# Editing a nanobody against a DUF86 protein

The target is a DUF86 domain-containing protein from unclassified Elusimicrobiota: MLDRERILAKSGELERYLKELDEVFPANIEEYKKIEKKRSCERILQLIIECLIDIAKLFVKNLRLGIPSGENDLLKKLSEAKVLSASSAAALQSMRGFRNILIHDYADVDDALVFKYVMENSGDFDKIRREFLEFLKNGK

The binder is a nanobody that starts as: QVQLVESGGGLVQAEGSLRLSCLVSGDTISGKRIGWYRQAPGKQREFVARIWLAGFTRYADSVRGRFTISKDNSKKTLYLQMGSLQPEDTAVYYCRLDLLDSYWGQGTQVTVSS

A model of the two together, with the target as the first chain:
């Protein structure tokens, strides 16, 4: 049984982070390279991705899709259960890799790559959010 | 190839309304930063409004409350509903789509007569 209240609360949290990113993310790479902007954006991106993963985990648990052997298995279970489309599950998997670079990079993070990633892939944040909410709305 | 085509400009009396459209071809607009800019004669191009993450909108202070930005993702069309128009709103209005590179339309003229 889906815990609708908890999933909706997490979705509200995600909306707040998306609003924060929308407000602070600069128009160009030169403004992004300012340390204050860079650090704010990196933290908000990490929080967005972590929130998406947390919602994914709630669906796996609530739908009793089994204990995932890892986060890759988590996303496979959601795609097979049609909580996410295959393309959205793949996008979330890519986001996990991106988040790990932001957190655990043993070398300096390339500012141009982060800026490019956001400008080209930010649509996936909203798409995944909408797919989660659509499943919740139409689910049993 | 991304292309943006504005339409809906024209001549309107002060306090009137216009609705601008921007048709995007060559890419989707869902989740992407897309908006309107304008350039009055002898002035620099200035921000008007945009819509981006989760549908959140931003407006220049000069148009807040009078203009409304919206979009239709399935029609790949961005809109600007302009109300309570004043002569200082006279400008060429441009649609802009932000990816790594910025893409601009050719512009549509809005002229507000007193």
């Amino acid at each position: 049984m889906l815990d609708r209240e908890r999933i909706l609360a997490k979705s509200g949290e995600l909306e707040r982070y998306l609003k924060e990113l929308d407000e602070v993310f600069p128009a160009n790479i030169e403004e992004y390279k300012k340390i204050e902007k860079k650090r704010s954006c990196e933290r908000i991106l990490q929080l967005i991705i972590e929130c998406l993963i947390d919602i994914a985990k709630l669906f796996v648990k609530n739908l009793r899709l089994g204990i995932p052997s890892g986060e890759n298995d988590l996303l496979k279970k959601l795609s097979e259960a049609k909580v996410l489309s295959a393309s959205s599950a793949a996008a979330l998997q890519s986001m996990r890799g991106f988040r790990n670079i932001l957190i655990h990079d043993y070398a300096d993070v390339d500012d141009a790559l982060v800026f490019k990633y956001v400008m080209e892939n930010s649509g996936d944040f909203d798409k995944i959010r909408r797919e989660f909410l659509e499943f919740l709305k139409n689910g049993k | 190839q991304v292309q943006l085509v504005e339409s809906g400009g024209g001549l309107v009396q002060a306090e009137g309304s216009l609705r601008l459209s921007c048709l995007v071809s060559g890419d989707t607009i869902s989740g992407k930063r897309i908006g309107w800019y304008r350039q009055a004669p002898g002035k620099q191009r200035e921000f008007v409004a945009r819509i981006w993450l989760a549908g959140f909108t931003r407006y220049a202070d000069s148009v807040r409350g009078r203009f409304t930005i919206s979009k239709d993702n399935s029609k790949k069309t961005l809109y600007l509903q302009m109300g309570s128009l004043q002569p200082e709103d006279t400008a060429v209005y441009y649609c802009r789509l932000d990816l790594l590179d910025s893409y601009w339309g050719q512009g549509t003229q809005v002229t507000v007569s007193s």

The site is mostly helical, spanning target residues Glu15 to Ile29 and Ala112 to Arg130, and mixes charged and hydrophobic side chains. Of the nanobody's binding loops, CDR2 sets Arg50, Trp52, Leu53 and Phe56 around target Asp22, while CDR1 and CDR3 both reach target Met119. Numbering runs sequentially along each chain, without an antibody scheme.

All structures and binding outcomes here are computational predictions, and none has been measured.

## Aspartate for Ser30, methionine for Ala54

The first candidate puts aspartate in place of Ser30 in CDR1 and methionine in place of Ala54 in CDR2. The serine only grazes target Arg130, and the alanine skims target Leu18, Asp126 and Arg129.

Computed binding goes up, and both edits are kept. Asp30 forms a salt bridge with Arg130, while Met54 rests against target Glu15 and Leu18. Charge pairing, fuller packing or both could be responsible.

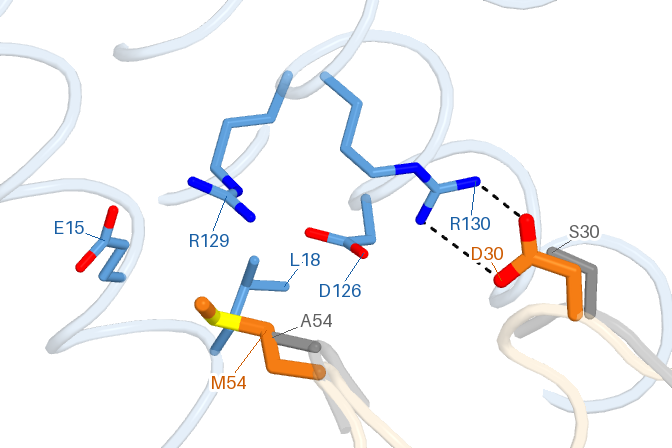
Aspartate for Ser30 and methionine for Ala54 (old side chains gray, new orange), with target Glu15, Leu18 and Arg130 in blue. In every panel, a dashed line is a polar contact in that particular model; the text counts only contacts that most of the models share.

## Glutamate for Leu53

Next comes glutamate in place of Leu53, a CDR2 residue lying against target Leu21, Asp22 and Ser122.

Predicted affinity decreases sharply, so leucine stays. Glutamate hydrogen-bonds to Ser122 and keeps the backbone bond to Asp22, but loses Leu21. Trading hydrophobic packing for a negative charge beside Asp22 is probably costly.

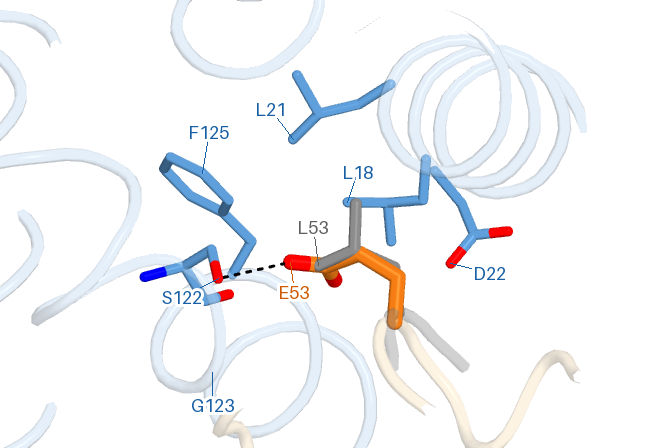
Glutamate for Leu53, with target Leu21, Asp22 and Ser122.

## Histidine for Trp52

This candidate has histidine in place of Trp52. The CDR2 tryptophan nestles among target Asp22, Phe25, Val118 and Ser122, hydrogen-bonding to the serine.

The modelled interaction gets much weaker, and the edit is dropped. The nanobody cannot be placed reliably, perhaps because the smaller, more polar ring leaves this patch underfilled.

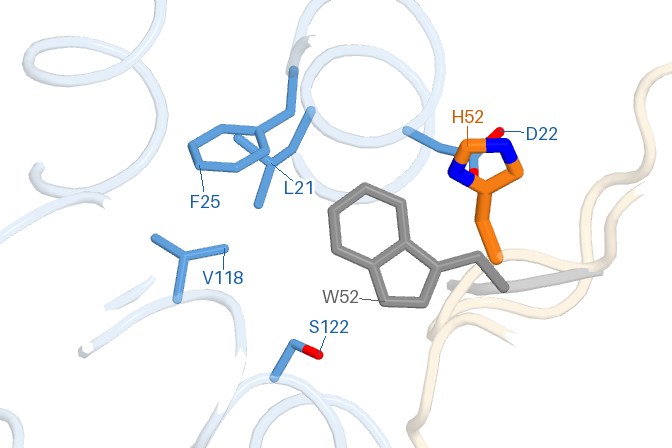
Histidine for Trp52, laid onto the earlier design's pose, with target Phe25, Val118 and Ser122.

## Lysine for Trp52

Lysine in place of Trp52 exchanges the ring touching target Phe25 and Val118 for a flexible, charged chain.

Computed binding goes far down, and tryptophan remains. No dependable arrangement emerges, but lysine presumably cannot supply the same broad, flat surface.

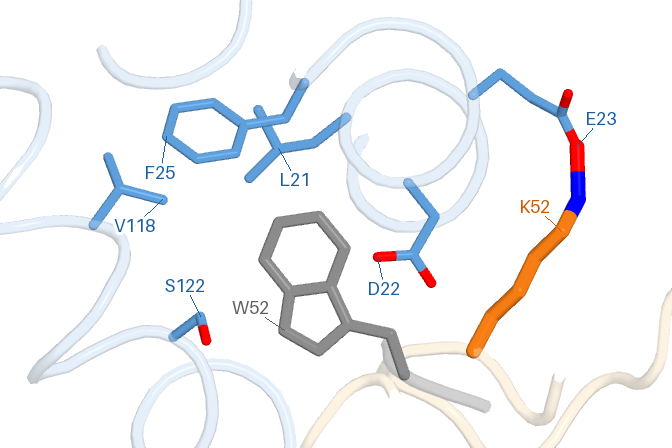
Lysine for Trp52, near target Asp22, Phe25 and Val118.

## Phenylalanine for Trp52

With phenylalanine in place of Trp52, the side chain stays aromatic but lacks the nitrogen that can bond to target Ser122.

The candidate scores far below the best design so far and is set aside. Of tryptophan's target partners, only Phe25 remains. Binder Met54 gains target Arg129, but binder Arg33 loses its hydrogen bond to target Pro26. Aromatic character alone appears insufficient.

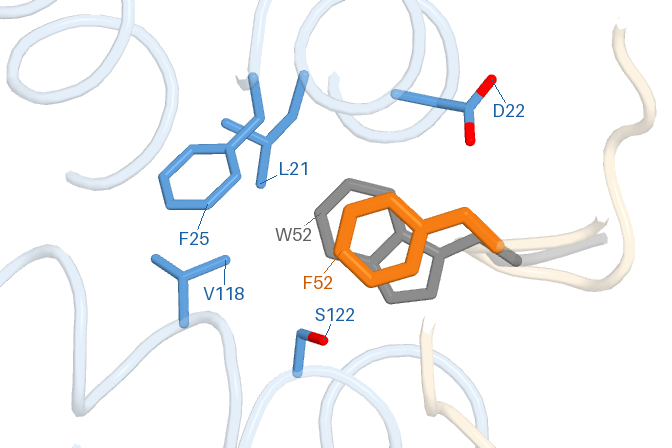
Phenylalanine for Trp52, beside target Phe25, Val118 and Ser122.

## Serine for Leu53

Serine in place of Leu53 shortens the side chain that meets target Leu21, Asp22 and Ser122.

This is predicted to impair binding severely, and leucine is retained. The complex is too uncertain to read, though lost hydrophobic packing would explain both this result and glutamate's.

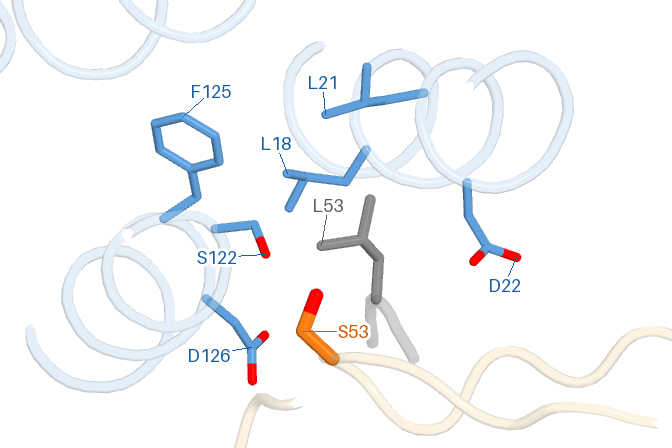
Serine for Leu53, with target Leu18, Leu21 and Asp22.

## Alanine for Gly31, valine for Phe56

Here CDR1 takes alanine in place of Gly31, whose backbone hydrogen-bonds to target Ser122. CDR2 takes valine in place of Phe56, which leans on target Lys19 and Asp22.

Predicted affinity decreases, and neither edit is kept. Ala31 touches target Gly123 but lacks the Ser122 bond, and Val56 loses Lys19, although binder Met54 picks up target Arg129. Valine may be too short, or alanine may shift the loop.

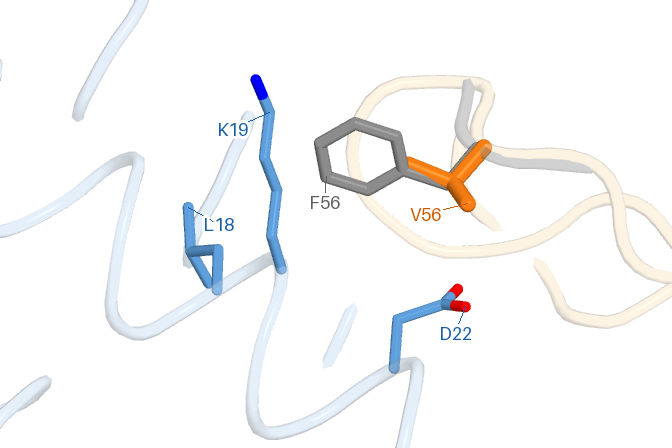
Valine for Phe56, with target Leu18, Lys19 and Asp22.

## Leucine for Phe56

Leucine in place of Phe56 changes the same contact with target Lys19 and Asp22, this time alone.

The modelled interaction gets stronger, and the edit carries forward. Leucine holds both partners, and binder Met54 now reaches Lys19 too. It plausibly preserves enough reach while leaving the methionine more room.

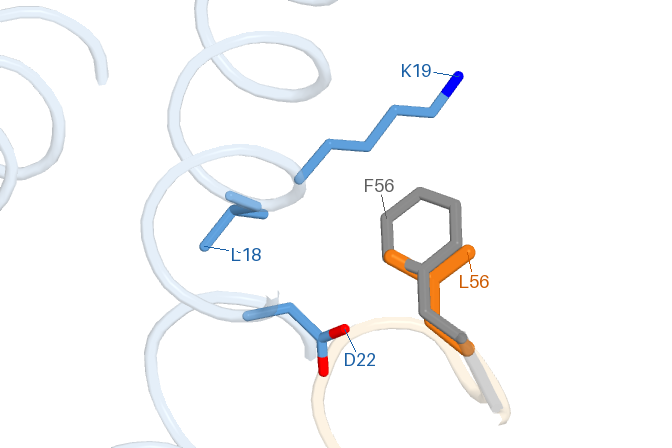
Leucine for Phe56, alongside target Leu18, Lys19 and Asp22.

## Tyrosine for Leu100, proline for Ser102

CDR3 receives tyrosine in place of Leu100, which touches target Lys116, and proline in place of Ser102, which has no lasting target contact.

Predicted affinity increases, so both stay. Tyr100 lies against target Phe115 as well as Lys116, while Pro102 finds no steady partner. Aromatic packing or a stiffer loop might help, but the pair cannot separate them.

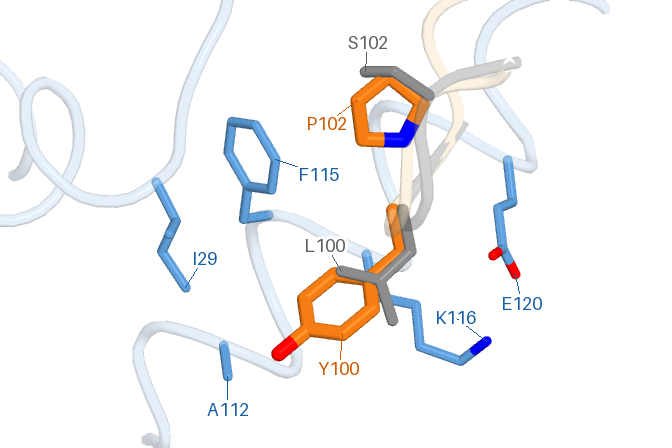
Tyrosine for Leu100 and proline for Ser102, with target Phe115 and Lys116.

## Leucine for Trp52, histidine for Met54

This candidate combines leucine in place of Trp52 with histidine in place of Met54. The tryptophan's patch now includes target Met119, and the methionine spans target Glu15, Leu18, Lys19 and Arg129.

Computed binding goes down steeply, and both edits are discarded. There is no trustworthy placement to inspect. Losing tryptophan is probably enough, leaving histidine's effect unknown.

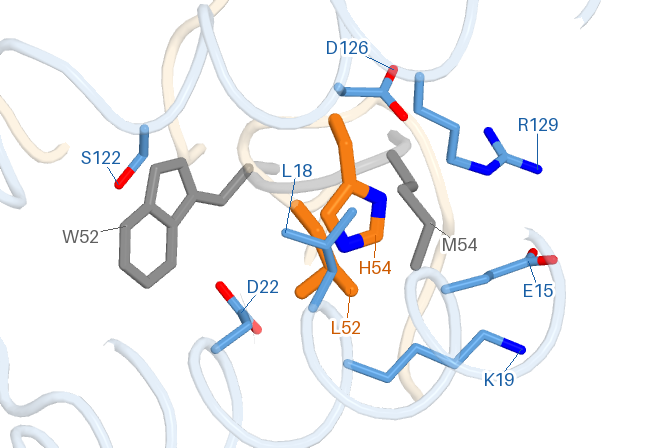
Leucine for Trp52 and histidine for Met54, with target Leu18, Asp22 and Ser122.

## Serine for Trp52, tyrosine for Leu99

Serine in place of Trp52 removes the ring beside target Phe25 and Val118. It comes with tyrosine in place of Leu99, a CDR3 residue touching target Glu120.

The pair scores far below the best design so far and is dropped. Its contacts are uncertain, but the missing tryptophan is again the likelier cause.

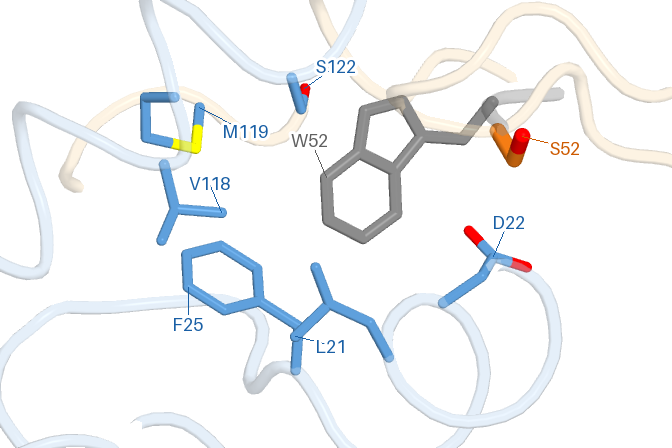
Serine for Trp52, with target Phe25, Val118 and Met119.

## Proline for Gly31, tyrosine for Arg50

Next are proline in place of Gly31 and tyrosine in place of Arg50. The glycine's backbone bonds to target Ser122, while the CDR2 arginine holds target Asp22 through a salt bridge and a hydrogen bond to its backbone.

The modelled interaction gets far weaker, with no convincing geometry, and neither edit survives. Proline may distort CDR1, and tyrosine cannot replace arginine's charge. Either could explain the loss.

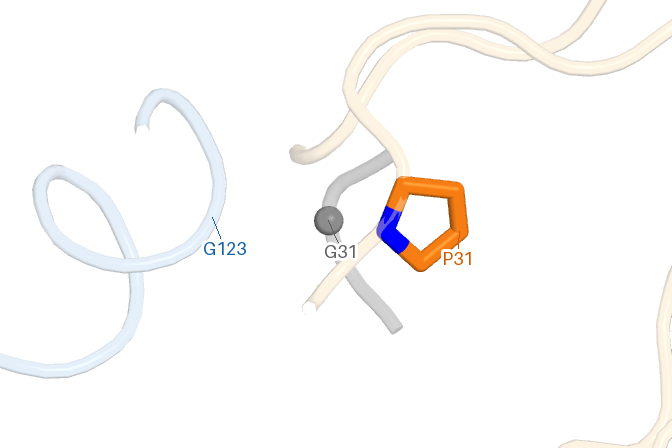
Proline for Gly31, laid onto the earlier design's pose, beside target Gly123.

## Lysine for Arg58, leucine for Tyr100

Lysine in place of Arg58 alters a CDR2 residue that only brushes target Asp22 and Glu23. Leucine in place of Tyr100 removes the ring against target Phe115 and Lys116.

Computed binding is essentially unchanged, so the best design so far stands. Lys58 touches Glu23 and hydrogen-bonds to its backbone. Leu100 loses Phe115, but its backbone bonds to target Glu120, and CDR1 adds bonds to target Ala27 and Gly123. Gains and losses may cancel.

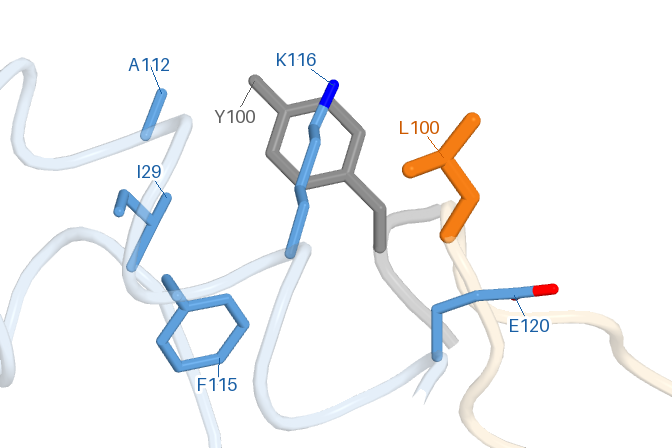
Leucine for Tyr100, with target Phe115, Lys116 and Glu120.

## Arginine for Lys32, proline for Asp101

This candidate has arginine in place of Lys32 in CDR1 and proline in place of Asp101 in CDR3. Neither old residue touches the target consistently.

Together they are predicted to improve binding, and both are adopted. Arg32 hydrogen-bonds to the backbone of target Glu120. Binder Trp52 gains target Leu21 and binder Tyr100 gains target Ile29, though binder Gly31 loses its bond to target Ser122. Pro101 makes no steady contact, so any contribution may come through loop shape.

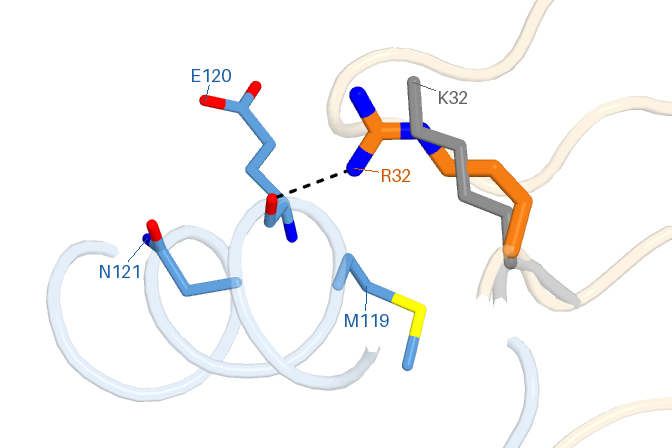
Arginine for Lys32, with target Met119, Glu120 and Asn121.

## Glutamate for Asp30

Glutamate in place of Asp30 lengthens the CDR1 side chain paired with target Arg130.

Predicted affinity holds about level, and aspartate stays. The salt bridge persists, although binder Arg33 loses its bond to target Pro26. Charge seems to matter more here than length.

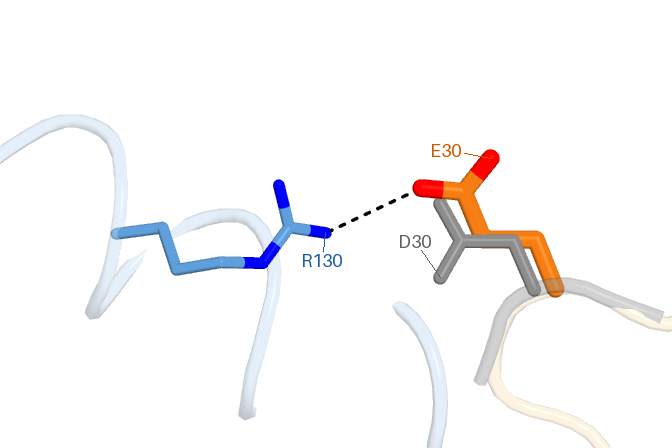
Glutamate for Asp30, beside target Arg130.

## Arginine for Leu53

Arginine in place of Leu53 brings a positive charge to a position now contacting target Leu18, Leu21, Asp22 and Ser122.

Computed binding goes down heavily, and the edit is rejected. No reliable complex is predicted. Despite the nearby Asp22, arginine probably suits this partly hydrophobic spot poorly, like glutamate and serine.

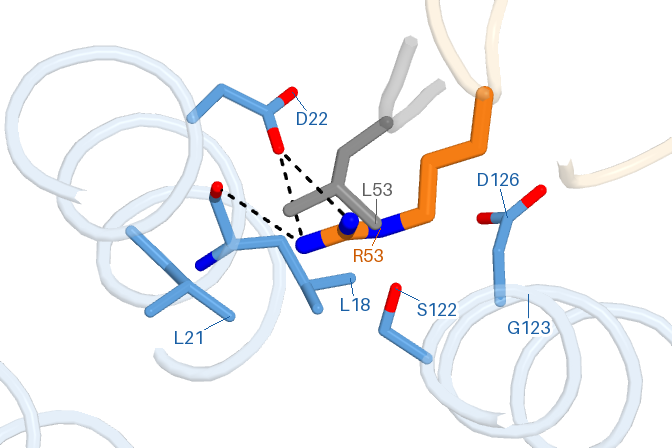
Arginine for Leu53, with target Leu18, Leu21 and Asp22.

## The resulting design

The best design overall is: QVQLVESGGGLVQAEGSLRLSCLVSGDTIDGRRIGWYRQAPGKQREFVARIWLMGLTRYADSVRGRFTISKDNSKKTLYLQMGSLQPEDTAVYYCRLDLYPPYWGQGTQVTVSS

It carries Asp30, Arg32, Met54, Leu56, Tyr100, Pro101 and Pro102. Its modelled interaction is far stronger than the starting design's, and its interface is predicted with confidence.

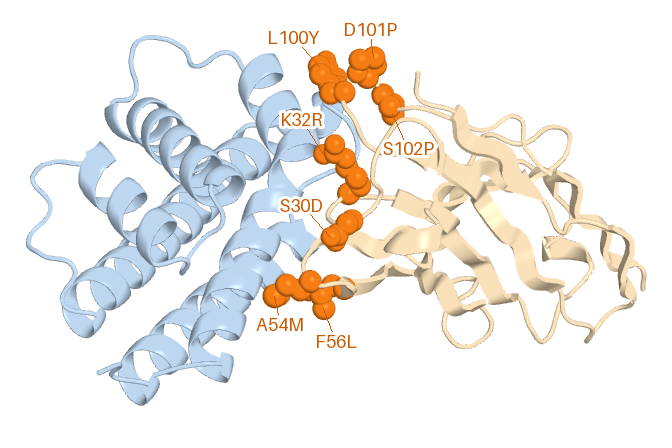
The final complex, with the target pale blue, the binder pale orange and the changed side chains as orange spheres.

## What this target wants from a binder

The predictions favor an interface built around CDR2. Binder position 52 wants tryptophan, which covers target Phe25 and Val118 while hydrogen-bonding to Ser122. Position 53 favors leucine, though no other hydrophobic residue was tried. Beside them, methionine at 54 and leucine at 56 cover the target helix around Leu18 and Lys19.

Around this core, the favored design pairs charges: either acid at binder position 30 for target Arg130, and arginines at 50 and 58 for target Asp22. Binder Arg32 and Arg33 bond to the target's backbone. In CDR3, tyrosine at 100 followed by prolines fits well, though their separate contributions are unresolved.

Above all, the predictions argue against replacing binder Trp52, even with another aromatic residue, and against a polar or charged side chain at position 53.